A binder to this site on the small subunit of Belliella acetolactate synthase faces a mixed surface: it must cover nonpolar side chains while accommodating the charges and backbone groups between them. All structures and binding outcomes here are predictions from modelled complexes, not measurements.

Target sequence: MNRYTILIYTENFIGILNRITIIFTRRGINIDALTASESRLDGIHKITIECTVTEDQIIQLVKQIEKITDVIKAYYFKDTEVVYQEIALYKLPIDSLDASLEKVIRQYNAHIIAAEKEFVVVEFTGHKEDTQALLETLKPYSLLEFSRSGRVAIAKPRFSVSEYLNHQTL

Starting binder, 65 residues: GLREIVKKTLKEIEQAKSKEDLQKIYKDFLRDYEEYLKTEDAKQISEYDLNDVRGNVIVLIAEHQ

This is the structural model for those sequences.
């Protein structure tokens, strides 16, 4: 069992999430996080899925995803093969904001992004283990609400233009 | 052939300066690729390998800065 990031590039976004998620459901595989966004290219979308599965399972998942008509390409990566982050938000009572809490915020390199009459919101961007560690650290400060994004990931470079051309049968 | 289409496209990606450039490169690549599929040379390459080339090139266009 390994944690994998699946990067999926699609045309026509209508209905594609349903088709992809059905594959996971039929195989009994949980999606730990899913993020969808437009790419730089109009009409092309990037879907990032985080899951924990065996190597055999991830190979079969990606093969099945690539069979979907509007899927252009799908890739899978271990954590060492991607640069990735998530964003977490922590809602705290305004009365909890003291020197002790301020020190925790600084130690994590987190930031206050909203200050309202009765509460503040702290933002931290990092790996899931670190957003989770901050969550546990903030619980004694009467944490009111917690929210976590899906993973945003960029694959590390895998080949040059020259290597791509030499590798393909063209 | 396909190698020449890919080589041309990758060169254009390197020279692209705007989103509009990338949109044009994408459309031109798809047109050239679809014309290549009609050739006798394309029949010598598996559908899987052809689709793989198409997909990887499109991703390179979409991920360019």
């Amino acid at each position: 069992m390994n944690r994998y990031t699946i990067l999926i590039y699609t045309e026509n976004f209508i209905g594609i999430l349903n088709r992809i998620t059905i594959i996971f459901t039929r195989r009994g595989i949980n999606i730990d996080a899913l993020t969808a966004s437009e790419s730089r290219l109009d009409g092309i979308h990037k879907i990032t899925i985080e899951c924990t599965v065996t190597e055999d399972q991830i190979i079969q998942l990606v093969k099945q995803i690539e069979k979907i008509t509007d899927v252009i390409k799908a890739y899978y990566f271990k954590d060492t093969e991607v640069v990735y982050q998530e964003i977490a938000l922590y809602k705290l009572p305004i009365d909890s904001l003291d020197a002790s809490l301020e020190k925790v915020i600084r130690q994590y390199n987190a930031h206050i992004i909203a200050a309202e009459k009765e509460f503040v919101v702290v933002e931290f961007t990092g790996h899931k283990e670190d957003t989770q560690a901050l969550l546990e650290t903030l619980k004694p400060y009467s944490l009111l609400e917690f929210s976590r994004s899906g993973r945003v990931a960029i694959a590390k470079p895998r080949f040059s233009v020259s290597e791509y051309l030499n590798h393909q049968t063209l | 052939g396909l190698r020449e289409i890919v080589k041309k496209t990758l060169k254009e990606i390197e020279q692209a300066k705007s989103k509009e450039d990338l949109q044009k490169i994408y459309k031109d690549f798809l047109r050239d690729y679809e014309e290549y599929l009609k050739t006798e040379d394309a029949k010598q390459i598996s559908e899987y390998d052809l689709n793989d080339v198409r997909g990887n090139v499109i991703v390179l266009i979409a991920e360019h800065q």

The binder's fourth helix lies across the target's strands, with its first and second helices touching neighbouring patches. Target residues are always labelled as such; all others are the binder's. Each step modifies the working design, the best so far, and is compared with it.

## Step 1: Along helix 4

D52 forms a salt bridge with target K73, N56 contacts target K73 and Y75, and L60 rests on target F159. Would you expect D52N/N56M/L60E to help the binder engage the target?

Result: Yes, it is predicted to help, and all three replacements are kept. N52 hydrogen-bonds to target K73 and Y164, M56 lies against target F159, V161 and Y164, and E60 makes little contact. Methionine covering that nonpolar patch is a plausible reason, though its effect is not isolated.

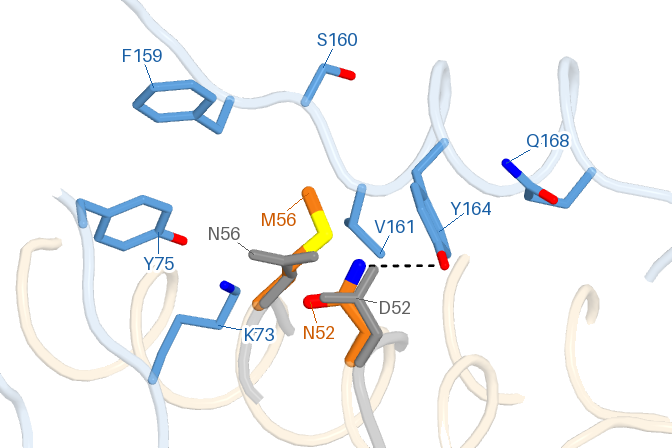
N56M and D52N near target K73, F159, V161 and Y164, with old side chains gray, new ones orange and target residues blue. Each close-up shows one of several predicted models, with close polar atoms joined by dashes; the text follows the consensus of the predictions, so the two can differ.

## Step 2: Within helix 2

Y26 sits against target L41 and I44, while E34 has no lasting contact. Does Y26L/E34D represent an improvement in binding?

Result: No; predicted binding is neither better nor worse, so the working design stands. L26 only grazes those residues, and M56 gains contact with target K73. The tyrosine's packing may be dispensable.

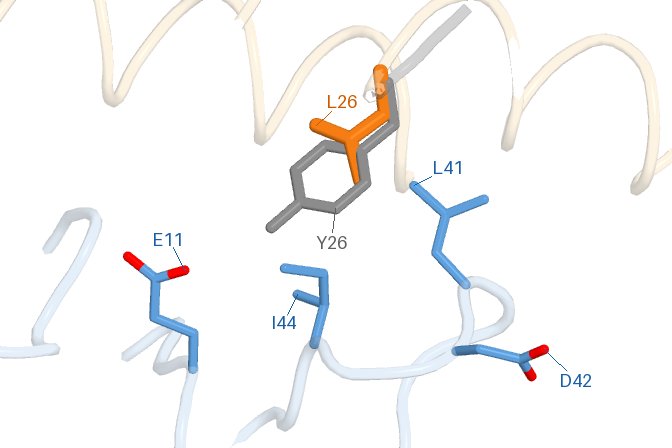
Y26L beside target L41 and I44.

## Step 3: Across three helices

V6 touches target V161 and L165, Q23 contacts target L41 and D42, and Y48 brushes target Y164. Can you tell what V6M/Q23N/Y48R does to affinity?

Result: It lowers predicted affinity and is dropped. M6 adds target Y164, N23 preserves the glutamine's contacts, and R48 has no steady partner. The cost may be indirect: despite gains elsewhere, R3 loses hydrogen bonds to target N166 and L170, and I45 leaves target L170.

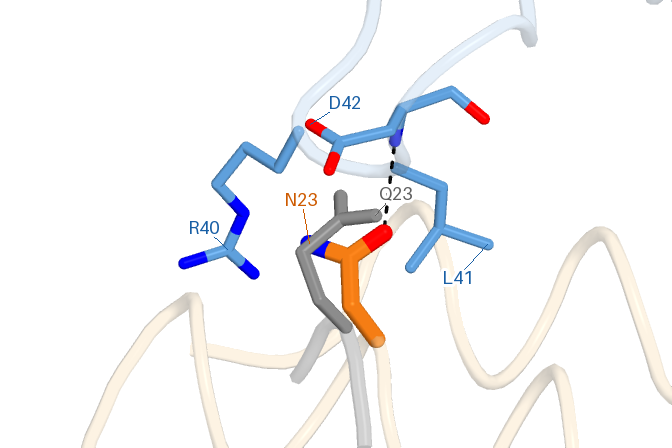
Q23N beside target R40, L41 and D42.

## Step 4: Four scattered positions

K7, Y36 and N51 have no steady contacts, and the backbone of H64 hydrogen-bonds to target R40. What is the expected affinity change for K7N/Y36F/N51R/H64Y?

Result: An increase is predicted, and this becomes the working design. R51 hydrogen-bonds to the backbone of target E66, I68 and V71, while Y64 keeps the backbone bond and leans on target R158. Arginine's several donors suit backbone carbonyls. With N7 and F36 unengaged, positions 51 and 64 are the likelier contributors.

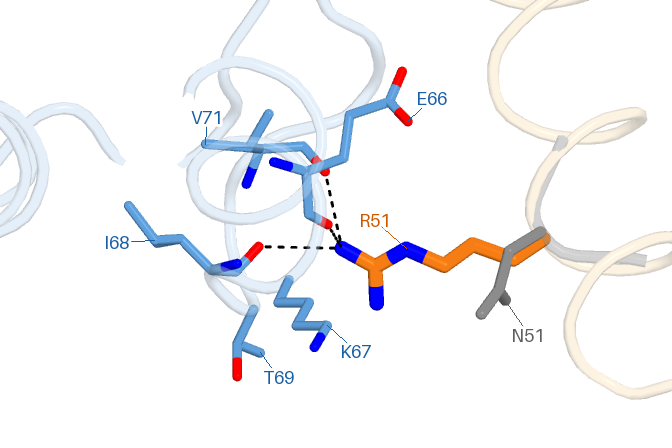
N51R near target E66, I68 and V71.

## Step 5: Rings at 51 and 57

R51 holds those backbone groups, and V57 touches target V161. Would R51H/V57Y bind any differently from the working design?

Result: Yes, far more weakly in the model, so it is discarded. H51 only skims target V71 and I72, and Y57 scarcely meets target V161. Histidine is probably too short to reproduce arginine's bonds, although the bulky tyrosine may share responsibility.

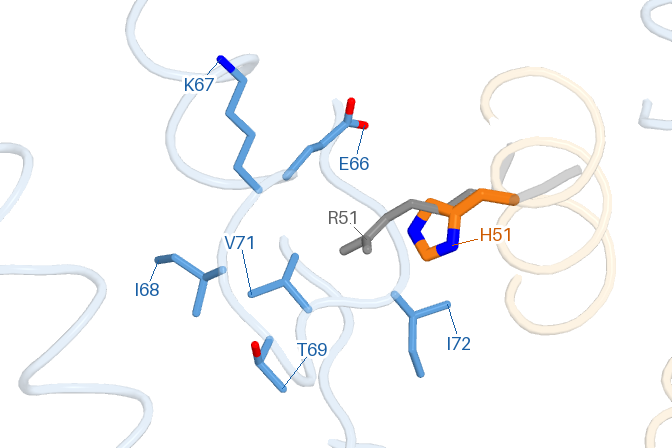
R51H near target E66, I68, V71 and I72.

## Step 6: Neighbours in helix 4

M56 contacts target K73, F159, V161 and Y164, and V57 meets target V161. What does M56N/V57I do to affinity?

Result: It lowers computed affinity, and neither replacement stays. N56 hydrogen-bonds to target Y75 but gives up target V161 and Y164, while I57 retains the valine's contact. The hydrogen bond seems a poor trade for nonpolar coverage.

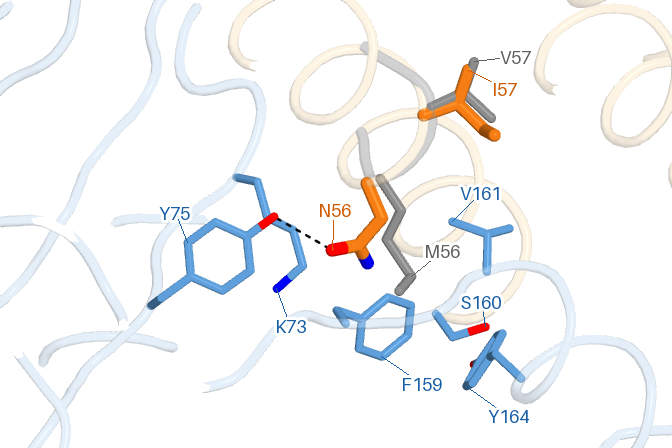
M56N and V57I among target Y75, F159, V161 and Y164.

## Step 7: A charge and a hydroxyl

K19 forms a salt bridge with target D42, and V57 rests on target V161. Would you expect K19E/V57T to help engagement?

Result: Yes, it is predicted to help, and both replacements carry forward. E19 pairs with target R40, T57 eases away from target V161, and E60 now touches that valine and hydrogen-bonds to its backbone. Either the switched charge pair or the repositioned E60 could explain the gain.

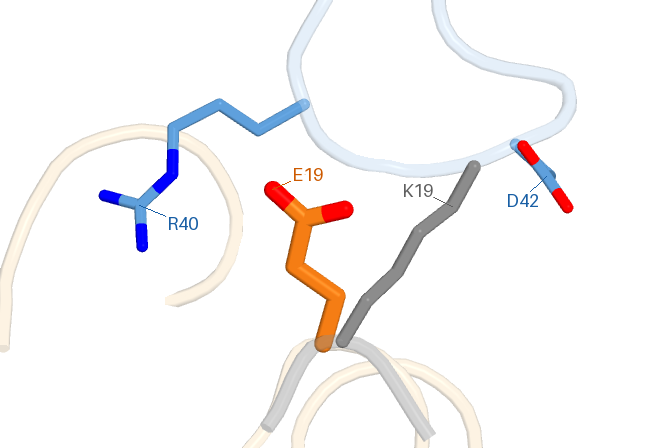
K19E beside target R40 and D42.

## Step 8: Positions 3, 19, 51 and 56

R3 hydrogen-bonds to target L165, N166 and L170, E19 pairs with target R40, R51 binds target backbone, and M56 covers the nonpolar patch. Is R3P/E19T/R51Y/M56R an improvement?

Result: No, a predicted regression, which is set aside. P3 and T19 make only faint contact, though Y51 still bonds to target backbone. R56 loses target F159 and brings positive charge close to target K73. Lost polar bonds and repulsion may both contribute.

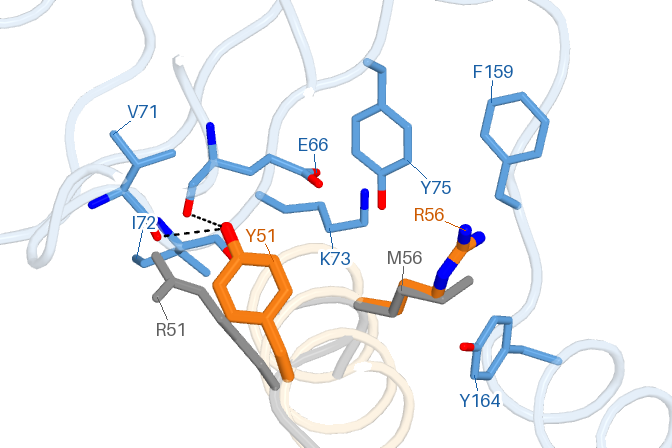
M56R and R51Y near target E66, I72, K73 and F159.

## Step 9: Four polar side chains

Besides the hydrogen bonds of R3, Q23 bonds to the backbone of target D42, D49 to target Y164 and Q168, and N52 to target K73 and Y164. Can you tell what R3M/Q23M/D49P/N52H does to affinity?

Result: It lowers predicted affinity sharply and is rejected. M3, M23 and H52 still touch the target and P49 hardly does, but all those hydrogen bonds vanish. Packing alone apparently cannot make up for them.

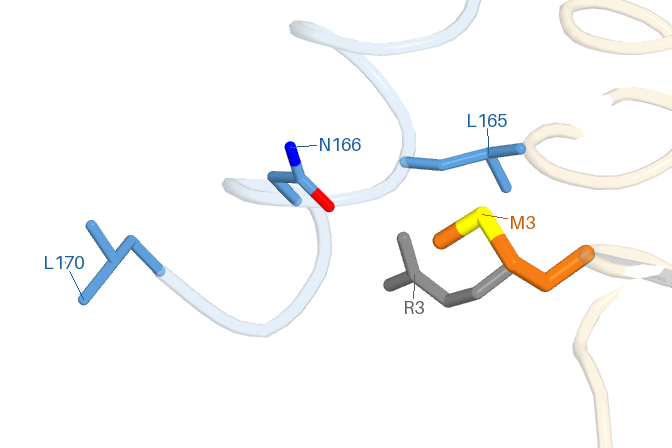
R3M beside target L165, N166 and L170.

## Step 10: Helices 1 and 4

L2 touches target L165, N7 grazes target S162, V53 sits on target Y164 and L165, and I58 meets target I72. What affinity change is expected for L2K/N7I/V53S/I58M?

Result: A large predicted decrease, so nothing is kept. K2 hydrogen-bonds to target Q168, I7 is unengaged, and M58 adds target E11. Small, polar S53 makes only glancing contacts, and R3, I45 and D49 lose their hold on target L170. Loosening across this region is a likely cause.

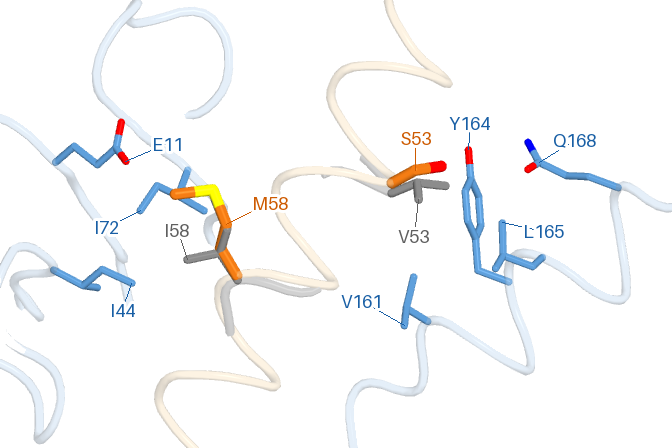
V53S and I58M with target E11, I72, Y164 and L165.

## Step 11: Moving a glutamate

M56 covers the nonpolar patch, E60 pairs with target R158 and bonds to the backbone of target V161, and Y64 rests on target R158. Would M56E/E60L/Y64H bind any differently?

Result: Yes, more weakly by prediction; the working design stays. E56 gains a salt bridge to target K73 and a hydrogen bond to target Y75, but leaves target V161 and Y164. L60 offers only packing, and H64 loses target R158. The new bonds seem insufficient to offset these losses.

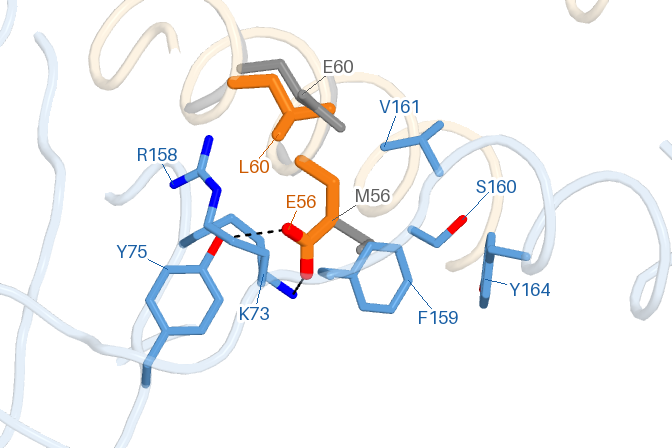
M56E and E60L near target K73, Y75, R158 and V161.

## Step 12: The binder's C-terminal end

E60 and Y64 engage target R158, I61 touches target L41, and E63 bonds to target Y9 and K46. What does E60A/I61Y/E63A/Y64L do to affinity?

Result: It greatly lowers modelled affinity and is dropped. Y61 still meets target L41, but A60, A63 and L64 have no steady partners. Removing both acids from beside positive target residues probably accounts for much of the loss.

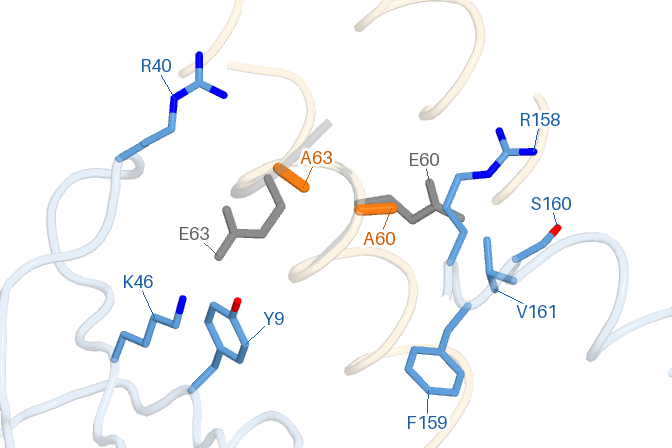
E60A and E63A near target Y9, K46, R158 and V161.

## Step 13: Positions 7, 57, 62 and 64

N7 brushes target S162, T57 brushes target V161, A62 touches target L41, and Y64 lies on target R158. Would you expect N7H/T57Y/A62M/Y64F to help engagement?

Result: No, it is predicted to hinder it severely and is not adopted. H7 and F64 keep similar contacts, Y57 meets target V161, and M62 adds target Y9, R40 and I44. Although D49 loses its bond to target Q168 and E60 some packing, the contacts do not explain so large a drop.

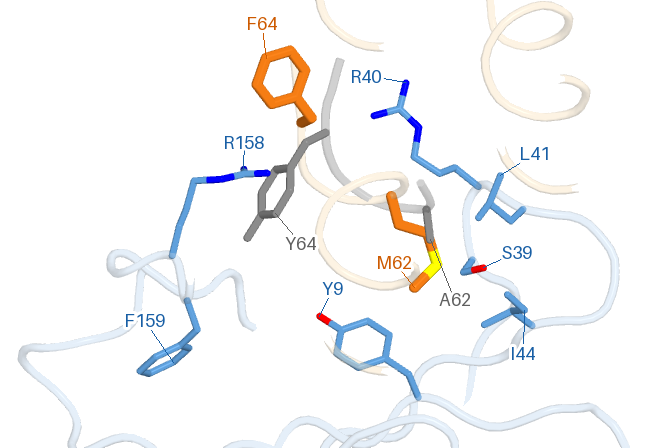
A62M and Y64F among target Y9, R40, L41, I44 and R158.

## Step 14: Helix 4 and the tail

R51 binds target backbone, T57 skims target V161, E60 holds target R158 and V161, and Y64 also meets target R158. Does R51K/T57I/E60L/Y64H improve binding?

Result: No, the model gives a regression, and it is discarded. K51 preserves the backbone bonds, I57 touches target V161, and the backbone of H64 bonds to target R40. Neither L60 nor H64 engages target R158, a possible cause shared with step 11.

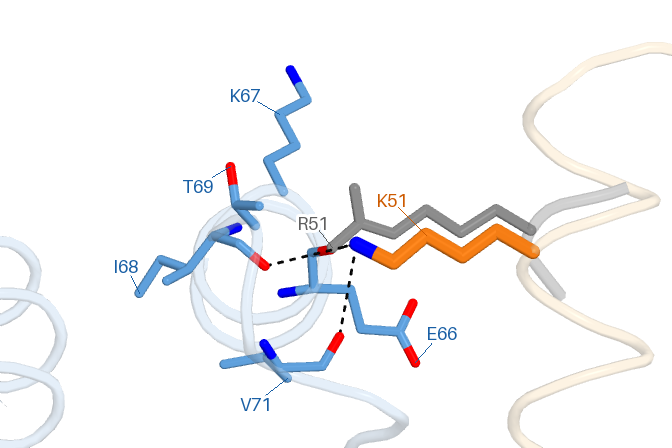
R51K near target E66, I68 and V71.

## Step 15: Two arginines

R3 hydrogen-bonds to target N166 and the backbone of target L165 and L170, while R54 pairs with target E11. Can you tell what R3L/R54W does to affinity?

Result: It lowers predicted affinity, so both arginines remain. L3 scarcely reaches target L165, and W54 rests on target I72. That nonpolar contact probably cannot repay the lost hydrogen bonds and salt bridge.

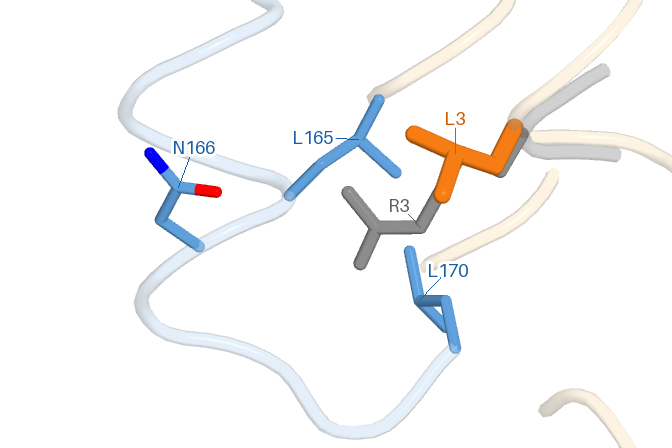
R3L beside target L165, N166 and L170.

## Step 16: Both ends of the binder

R3 bonds to the target's C-terminal stretch, E60 and Y64 engage target R158, and A62 touches target L41. What is the expected affinity change for R3F/E60D/A62S/Y64R?

Result: A large computed decrease, leaving the working design unchanged. F3 touches target L165 and N166 without hydrogen bonds, and S62 keeps the alanine's contact. D60 loses the glutamate's bonds, perhaps for lack of reach, and R64 sits near target R40, where repulsion is likely.

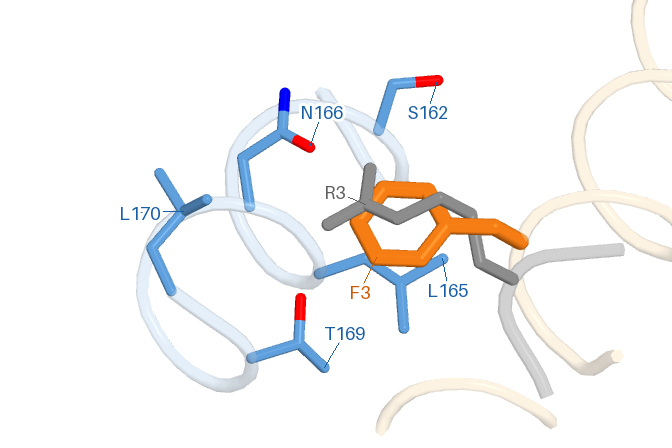
R3F beside target L165, N166 and L170.

## Step 17: Positions 56, 57 and 64

M56 spans the nonpolar patch, T57 grazes target V161, and Y64 leans on target R158. Would M56N/T57I/Y64Q bind any differently from the working design?

Result: Yes, it is predicted to bind far more weakly and is rejected. As in step 6, N56 trades target V161 and Y164 for target Y75, while I57 touches target V161. Q64 hydrogen-bonds to target R40 but leaves target R158. Lost packing at both places plausibly outweighs the new bonds.

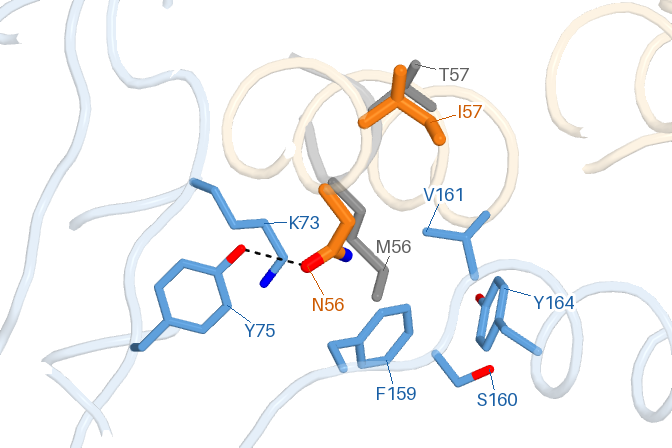
M56N and T57I among target Y75, F159, V161 and Y164.

## What this target wants

The best design comes from step 7 and carries K7N/K19E/Y36F/N51R/D52N/N56M/V57T/L60E/H64Y. It is predicted to bind far better than the start, with a confidently modelled interface.

Final sequence: GLREIVNKTLKEIEQAKSEEDLQKIYKDFLRDYEEFLKTEDAKQISEYDLRNVRGMTIVEIAEYQ

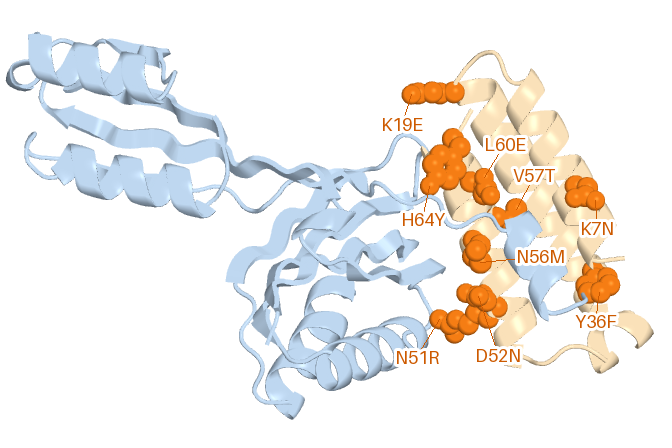
The whole final complex, with the target pale blue, the binder pale orange and side chains that differ from the start as orange spheres.

Because replacements come in groups, preferences at single positions are inferences. The predictions favor a nonpolar centre on helix 4, with methionine at 56 over target F159, V161 and Y164, and valine at 53 against target Y164 and L165.

Around it, they favor long hydrogen-bond donors, R3 and R51, reaching target backbone, and D49 and N52 bonding near target Y164. They also favor complementary charges: E19, E60 and E63 opposite target R40, R158 and K46 respectively, and R54 opposite target E11. Y64 adds a ring against target R158, whereas the ring at 26 appears optional.

The predictions disfavor polar or charged residues at 56, nonpolar ones at 3, shortening or removing the acid at 60, and positive charge beside target K73 or R40. Variants with bulky residues at 57 or 62 also fare poorly, even when they touch more of the target.